The target is a rhodanese-like protein from the Bacteroidota/Chlorobiota group.

Target sequence: MDITEIRTPKRSKNHMIPNKIGTEPDLVEVDTTWCSIQPMQVAQGVLTVGELEVHHHQKKDLPVIDVRKPDTTGAVSISGSKYIPYDELVERMDELDENNPTIFFCNGPQCPQSSIAIKNLLSAGYPANKILYYRGGMHDWITLGLPVQGSLQGK

Starting nanobody, numbered sequentially along the chain: QVQLVESGGGSVQAGGSLRLSCAASGKTSYIYVMGWFRQAPGKEREGVAALETINGITYYADSVKGRFTVSLDNAKNTVYLQMNSLKPEDTALYYCAAKTPDSWYYDPFEGYQYWGQGTQVTVSA

Modelled complex:
Amino acid sequence: MDITEIRTPKRSKNHMIPNKIGTEPDLVEVDTTWCSIQPMQVAQGVLTVGELEVHHHQKKDLPVIDVRKPDTTGAVSISGSKYIPYDELVERMDELDENNPTIFFCNGPQCPQSSIAIKNLLSAGYPANKILYYRGGMHDWITLGLPVQGSLQGK
Amino acid sequence: QVQLVESGGGSVQAGGSLRLSCAASGKTSYIYVMGWFRQAPGKEREGVAALETINGITYYADSVKGRFTVSLDNAKNTVYLQMNSLKPEDTALYYCAAKTPDSWYYDPFEGYQYWGQGTQVTVSA
Repeated sequence: MDITEIRTPKRSKNHMIPNKIGTEPDLVEVDTTWCSIQPMQVAQGVLTVGELEVHHHQKKDLPVIDVRKPDTTGAVSISGSKYIPYDELVERMDELDENNPTIFFCNGPQCPQSSIAIKNLLSAGYPANKILYYRGGMHDWITLGLPVQGSLQGK
Repeated sequence: QVQLVESGGGSVQAGGSLRLSCAASGKTSYIYVMGWFRQAPGKEREGVAALETINGITYYADSVKGRFTVSLDNAKNTVYLQMNSLKPEDTALYYCAAKTPDSWYYDPFEGYQYWGQGTQVTVSA
């Protein structure tokens, strides 16, 4: 990866999240090339949550699932989250706890991975009221300076 | 994976209509955009129409707006391109394409991973 390229999104997957700016210690570079965004409500009965709800969720030791593919995450995720790629979730449903709510996220409102993952879980019979959609994803999490695991990419 | 098969191509006089179909099979529930592209001889392939499967939003090239309509079957396995008021310059090999969210660009005409074999449309003057 060429790390000297800043302020222009890379053409690799999952680089549509904020990147640090080498000489700007408190700023990040955001991707402005989005052409569409996911709906506020992915499906009936599925609640959409924000950063405060993710925080409270984690304080209760409830699961937060990153549905991005491991080779496309940009080496950074929400601190304490577990990776289950969006196209493996149905096959790996036994790793989920249907008795408690679970948060699913990807790169943000620009990213359909969570929306598609949630719709496929519902089609497989997963209860809608146990799914929480963190629509803001990595975009909002990083922009707000919230705790991550791994390292932000940048120059 | 995903297989795409186009049908419905053929010859028509200018001003006529054709309806193309694209049947998708395989792991189709992970597709988030279905698109139609075309390539005339000696020209670059260009996007014609696209449809987002989750929100139903459609996109059209300027050259076909008002004449072409993309739609998705209720079963979500077949996408159609209704082509009305056809012109000789619409003559091309038409491809159906699909993309999953593995693409990092959300442009409606970029990042397609799956392609059909193409179906010929010929519009005579």

Every structure and outcome here is a computed prediction, with no experiment to confirm it.

## Step 1: Position 106

Q: The binder's Y106, in CDR3, rests against target M16, C35 and Q110. How would Y to D at position 106 change the interaction?

A: It likely wouldn't change its strength, so the starting design stays. D106 lies against target W34 and C35 and hydrogen bonds to the backbone of C35 and S36, perhaps making up for the lost ring. Binder Y105 also shifts from target R11 to K13.

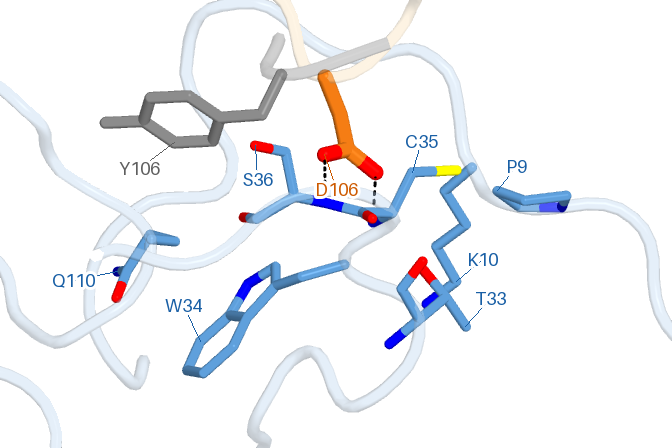
Y to D at position 106 near target W34, C35 and S36, with the old side chain gray, the new one orange and target residues blue. In every panel, a dashed line is a polar contact in that particular model; the discussion ignores those that don't recur across predictions.

## Step 2: Position 105

Q: Would you expect Y to Q at position 105, replacing a CDR3 ring that leans on target R11, to destabilise the complex?

A: No, predicted stability stays about the same, and the edit is dropped. Q105 only grazes R11, suggesting that this contact contributes little.

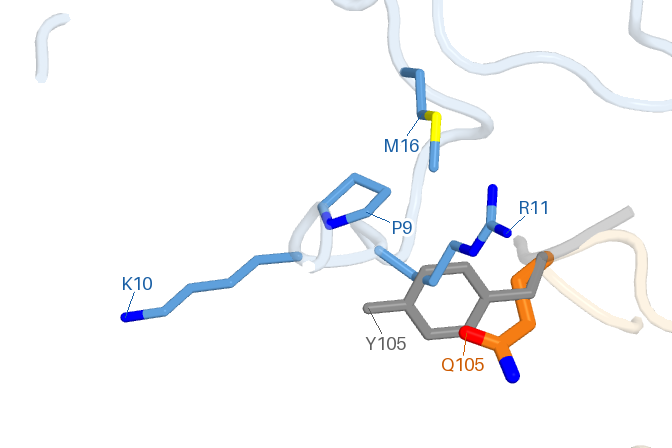
Y to Q at position 105, near target R11 and M16.

## Step 3: Positions 106 and 107

Q: Binder Y106 touches target M16, C35 and Q110, while its neighbour D107 has no lasting contact. Is Y to W at position 106 with D to S at position 107 a gain or a loss?

A: Seemingly neither: predicted binding is level, and neither edit is kept. W106 holds on to C35 alone, S107 finds no steady partner, and binder W104 picks up target N107. The larger ring appears to offer nothing extra.

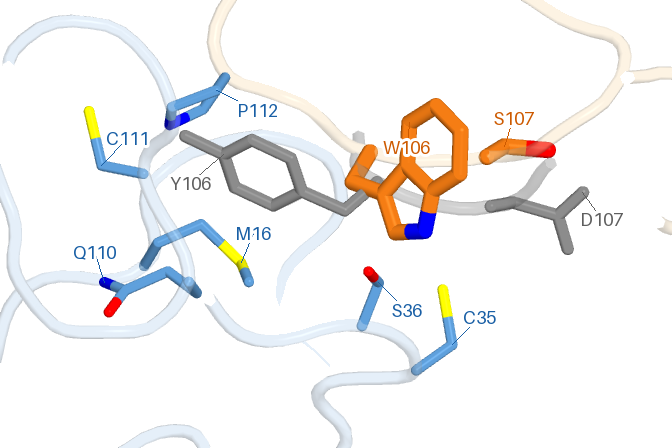
Y to W at position 106 and D to S at position 107, near target M16, C35 and Q110.

## Step 4: Position 106

Q: Suppose we introduce Y to A at position 106, removing the ring that meets target M16, C35 and Q110. What happens to binding?

A: Predicted binding stays put, and we keep the starting design. A106 hardly reaches M16 or C35, so the tyrosine's packing looks dispensable.

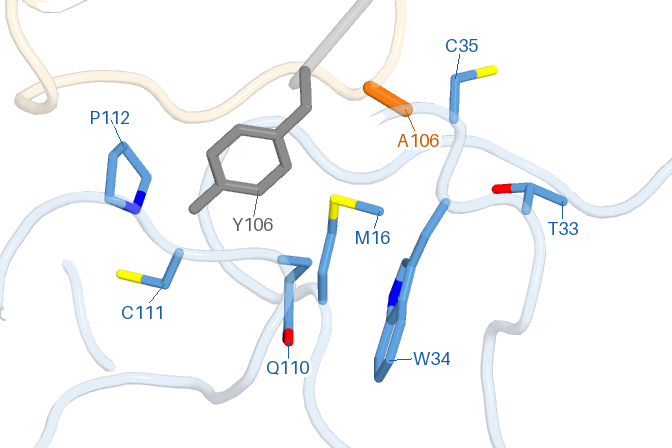
Y to A at position 106, near target M16, C35 and Q110.

## Step 5: Position 30

Q: In CDR1, the binder's Y30 spans target Y86 and D87 in a loop and I116 and N120 in a helix. How would Y to L at position 30 change the interaction?

A: It is predicted to weaken it, so Y30 stays. L30 keeps the loop contacts but loses the helix, and binder S29 gives up a hydrogen bond to target N120. In this setting, the shorter leucine probably cannot bridge both surfaces.

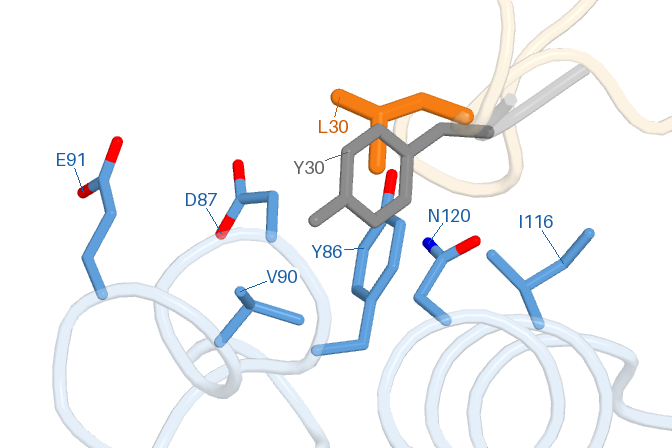
Y to L at position 30, near target Y86, D87, I116 and N120.

## Step 6: Positions 30 and 102

Q: Binder Y30 bridges that loop and helix. D102, in CDR3, forms a salt bridge with target K69 and a hydrogen bond with Y86, close to the like-charged D87. Would Y to L at position 30 with D to E at position 102 destabilise the complex?

A: Yes, it is likely destabilised severely, and the pair is dropped. No reliable bound arrangement emerges. The loss exceeds that from leucine alone, hinting that the longer acid fits poorly.

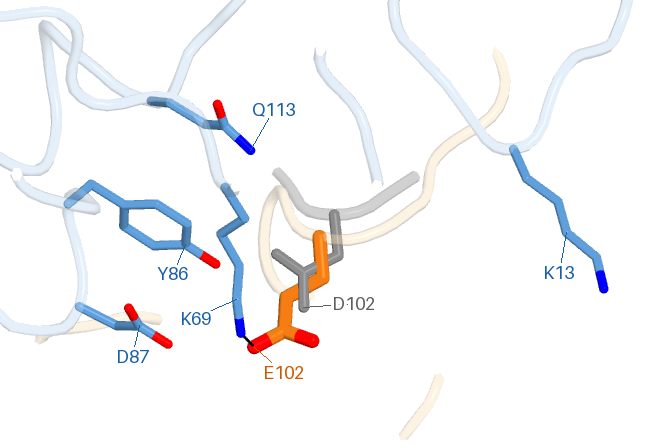
D to E at position 102, near target K69, Y86 and D87.

## Step 7: Positions 30 and 32

Q: Binder Y30 and Y32, both in CDR1, share target I116, and Y32 also touches P112. Is Y to L at position 30 with Y to M at position 32 a gain or a loss?

A: Seemingly a large loss in predicted binding, so both tyrosines remain. The binder cannot be placed with confidence. Removing both rings may leave too little support against the helix.

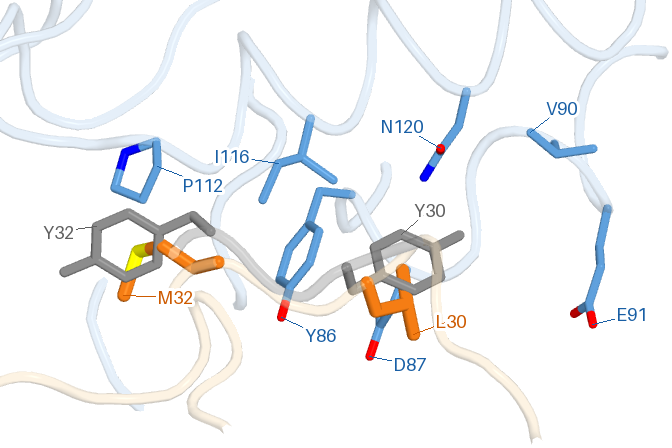
Y to L at position 30 and Y to M at position 32, near target Y86, P112 and I116.

## Step 8: Position 59

Q: The binder's Y59, in CDR2, just brushes target S36. What happens to binding with Y to W at position 59?

A: Predicted binding stays put, and the edit is left behind. W59 makes no consistent contact, as might be expected at the rim. Binder Y32 replaces E52 in hydrogen bonding to target S36, and binder I54 loses target S115.

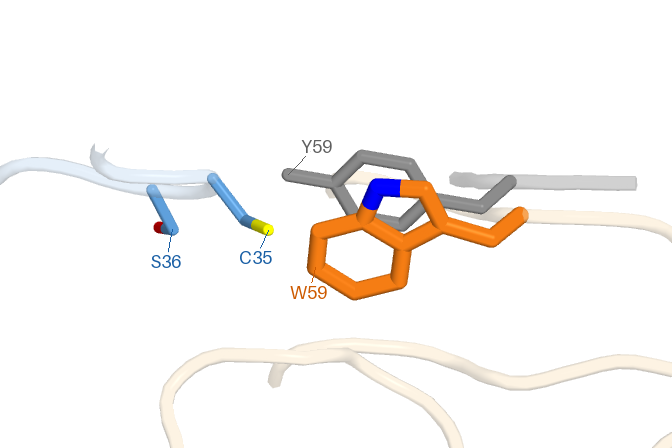
Y to W at position 59, near target C35 and S36.

## Step 9: Position 30

Q: How would Y to D at position 30, replacing the ring against target Y86, D87, I116 and N120, change the interaction?

A: It is predicted to weaken it greatly, so Y30 stays. There is no trustworthy complex to inspect, but aspartate plausibly both removes hydrophobic packing and repels target D87.

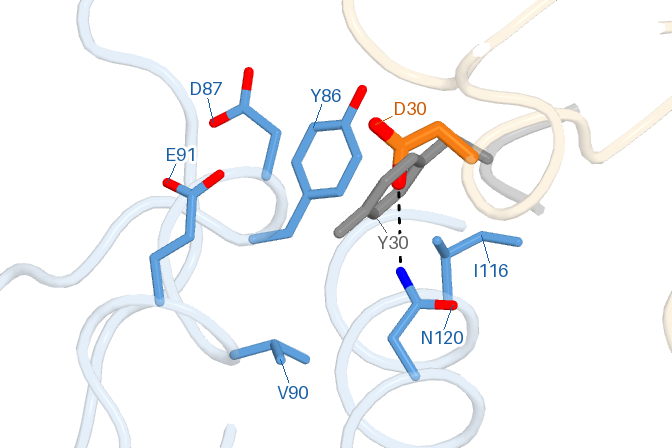
Y to D at position 30, near target Y86, D87 and I116.

## Step 10: Positions 101 and 105

Q: In CDR3, binder P101 nestles among target Y86, P112, Q113 and I116, its backbone hydrogen bonding to Q113. Binder Y105 leans on target R11. Would P to I at position 101 with Y to E at position 105 destabilise the complex?

A: Yes, likely by a wide margin, and neither edit is kept. The binding mode becomes uncertain. Since position 105 tolerated glutamine, the lost proline is the likelier cause, though this pair cannot prove it.

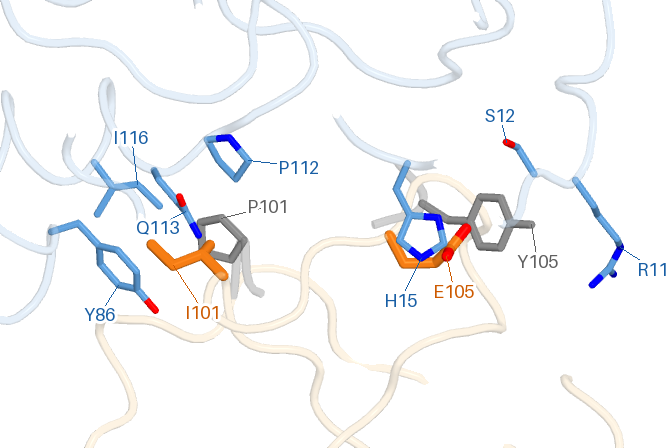
P to I at position 101 and Y to E at position 105, near target R11, Y86 and P112.

## Step 11: Positions 30 and 101

Q: Binder Y30 and P101 both press on target Y86 and I116. Is Y to T at position 30 with P to M at position 101 a gain or a loss?

A: Seemingly a heavy loss in predicted binding, and the starting design stands. No dependable placement is found. Both edits disturb the same hydrophobic patch, and their effects cannot be separated.

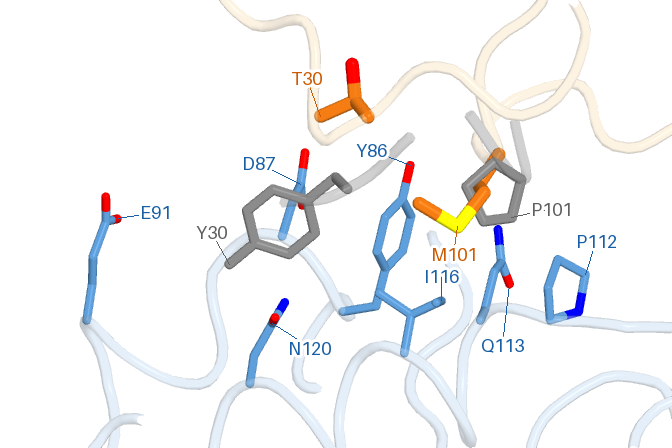
Y to T at position 30 and P to M at position 101, near target Y86, P112 and I116.

## Step 12: Positions 32 and 102

Q: Binder Y32 covers target P112 and I116, while D102 bonds with target K69 and Y86. What happens to binding with Y to V at position 32 and D to L at position 102?

A: Predicted binding falls sharply, and both edits are discarded. No convincing complex forms in the model. Valine has less reach and leucine cannot make a salt bridge, so either could be responsible.

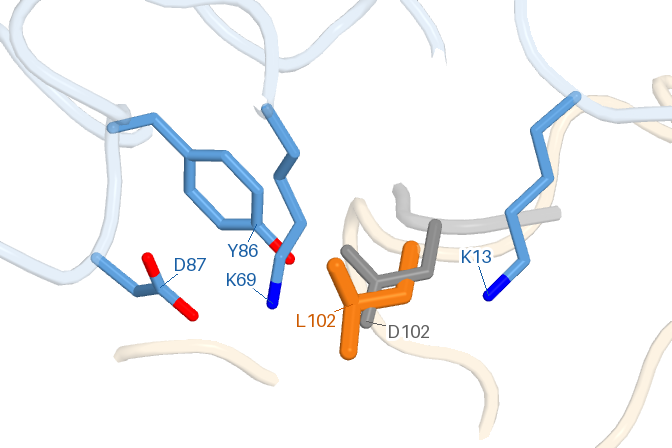
D to L at position 102, laid onto the earlier design's pose near target K69, Y86 and D87.

## Step 13: Position 32

Q: How would Y to W at position 32, enlarging the ring against target P112 and I116, change the interaction?

A: It is predicted to strengthen it, making this the best design so far. W32 keeps P112 but loses I116, so the contacts alone don't explain the gain. A broader aromatic face may simply sit better on proline.

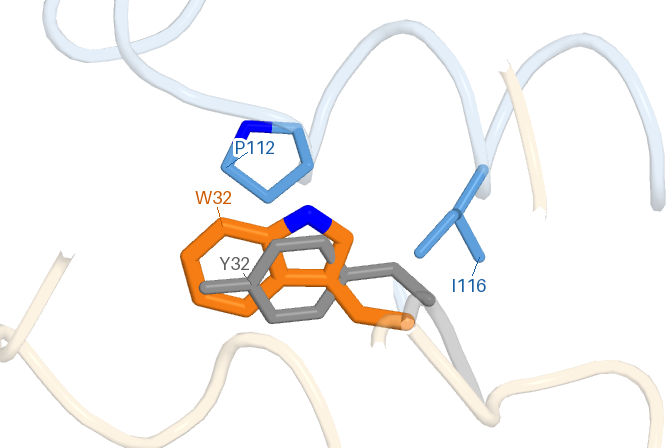
Y to W at position 32, near target P112 and I116.

## Step 14: Positions 30, 52 and 106

Q: With W32 in place, binder Y30 touches target Y86, D87, I116 and N120. E52, in CDR2, hydrogen bonds to target S36, and Y106 meets target M16 and Q110. Would Y to L at position 30, E to D at position 52 and Y to D at position 106 together destabilise the complex?

A: No, it is likely stabilised, and all three join the best design so far. L30 again keeps only Y86 and D87, binder S29 loses a hydrogen bond to target N120, and D52 scarcely reaches S36. However, D106 contacts target N14, W34 and C35 and bonds to the backbone of C35 and S36.

The backbones of binder P101 and W104 gain hydrogen bonds to target H15 and N14 respectively, and binder I54 reaches target P112. Better seating of CDR3 may explain the gain, but no single edit earns the credit. Alone in the starting design, L30 was unfavourable and D106 neutral, so context seems to matter.

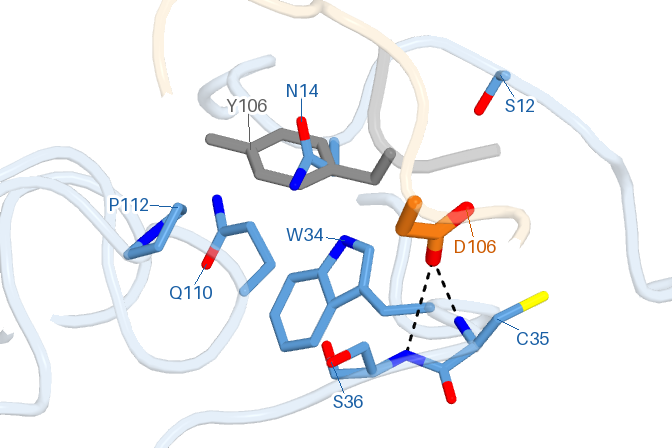
Y to D at position 106, near target N14, W34, C35 and S36.

## Step 15: Position 102

Q: Binder D102 pairs with target K69 and hydrogen bonds to Y86 through both side chain and backbone. Is D to E at position 102 a gain or a loss?

A: Seemingly a loss in predicted binding, so D102 stays. E102 keeps the salt bridge and lies against K69 and Y86, but its backbone bond to Y86 disappears, as does binder P101's bond to target H15. The extra carbon probably nudges CDR3 out of position.

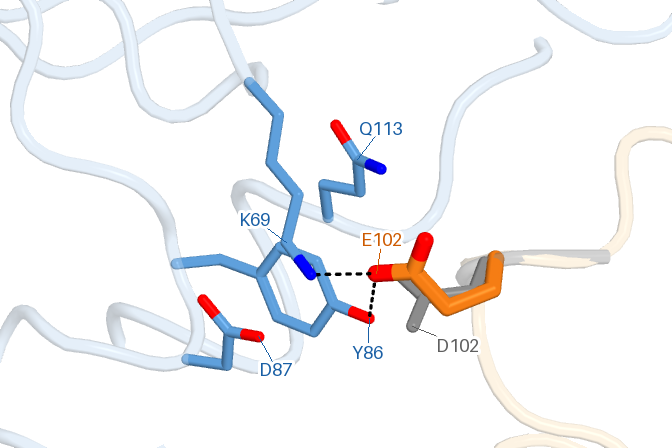
D to E at position 102, near target K69, Y86 and D87.

## Step 16: Positions 29 and 104

Q: The backbone of binder S29, in CDR1, bonds to target N120. W104, in CDR3, touches target K13, M16 and T72 and makes a backbone-to-backbone hydrogen bond with N14. What happens with S to N at position 29 and W to G at position 104?

A: Predicted binding increases, and both edits enter the best design so far. Both backbone bonds survive, and N29 adds packing against N120. Gone are the tryptophan's side-chain contacts, binder P101's bond to target Q113 and binder D106's contact with target N14. Glycine may let the loop settle more easily, though N29 could equally account for the gain.

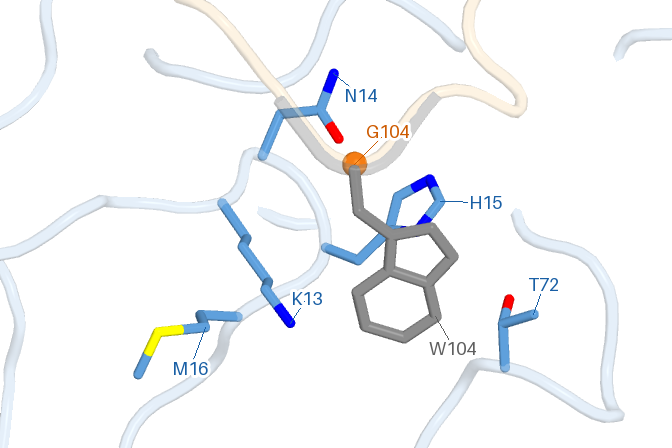
W to G at position 104, near target K13, N14 and M16.

## Step 17: Position 101

Q: Binder P101 sits among target Y86, P112, Q113 and I116, with a backbone bond to H15. How would P to G at position 101 change the interaction?

A: It is predicted to weaken it drastically, so proline stays. The model no longer settles on a bound position. Proline likely supplies both snug packing and loop rigidity, which fits the losses in the pairs containing isoleucine or methionine here.

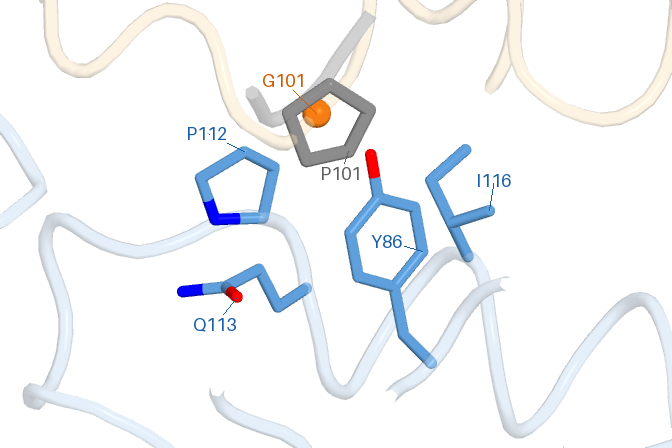
P to G at position 101, laid onto the earlier design's pose near target Y86, P112, Q113 and I116.

## Step 18: Positions 31, 104 and 106

Q: Binder I31, in CDR1, skims target I116. G104 bonds to the backbone of target N14, and D106 to that of C35 and S36. Would I to S at position 31, G to E at position 104 and D to Y at position 106 destabilise the complex?

A: Yes, likely to a large degree, and none is kept. S31 still skims I116, E104 touches target K13, and Y106 lies on target Q110 and C111. The bonds to N14, C35 and S36 vanish, along with binder P101's bond to target H15. New hydrogen bonds from binder N55 to target I37 and from P101 to target Q113 apparently cannot compensate, though the blame cannot be assigned to one edit.

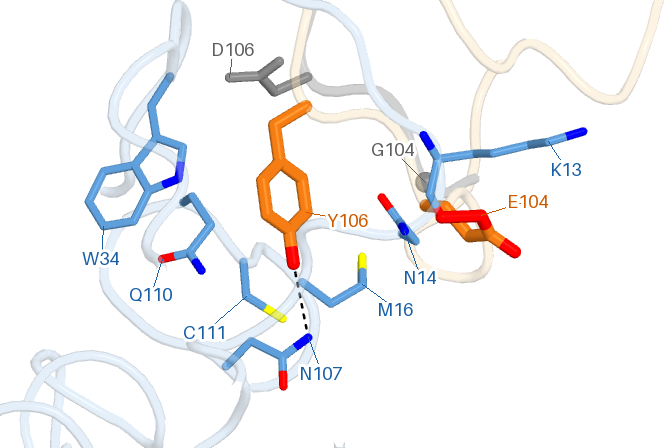
G to E at position 104 and D to Y at position 106, near target K13, N14, Q110 and C111.

## The resulting design

The best design overall comes from step 16 and carries N29, L30, W32, D52, G104 and D106. Its modelled interface is confident, and it is predicted to bind far better than the start.

Final sequence: QVQLVESGGGSVQAGGSLRLSCAASGKTNLIWVMGWFRQAPGKEREGVAALDTINGITYYADSVKGRFTVSLDNAKNTVYLQMNSLKPEDTALYYCAAKTPDSGYDDPFEGYQYWGQGTQVTVSA

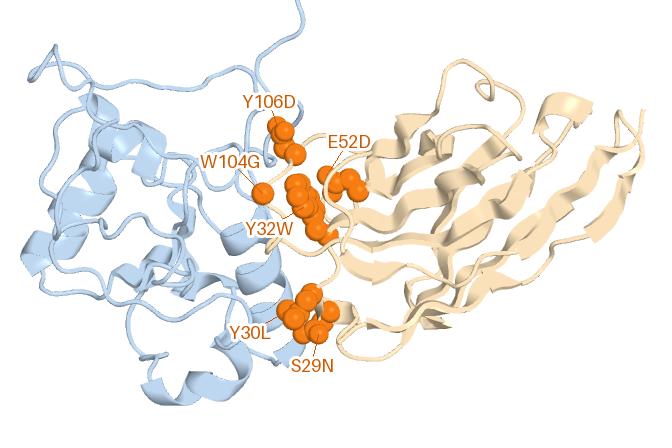
The whole final complex, with the target pale blue, the binder pale orange and side chains that differ from the start as orange spheres.

## What this target wants

The predictions favour a binder that covers the patch around target Y86, P112 and I116. That means proline at binder position 101 and a large aromatic, preferably tryptophan, at 32. Position 30 suits a hydrophobic residue: tyrosine at first, or leucine alongside the later edits. Binder N29 meets target N120, while I54, never varied, covers target P39 and the helix from P112 to K119.

They also favour a CDR3 secured by polar contacts: a short acid at 102 for target K69 and Y86, backbone bonds from 101, 103 and 104 to target N14 and H15, and aspartate at 106 for the backbone of target C35 and S36. Glycine suffices at 104, and positions 59 and 105 tolerated their edits.

On this evidence, avoid replacing P101, lengthening D102 or putting an acid at position 30 beside target D87. Be wary, too, of shrinking position 32 or trading CDR3's backbone hydrogen bonds for bulk, although those warnings rest on combined edits.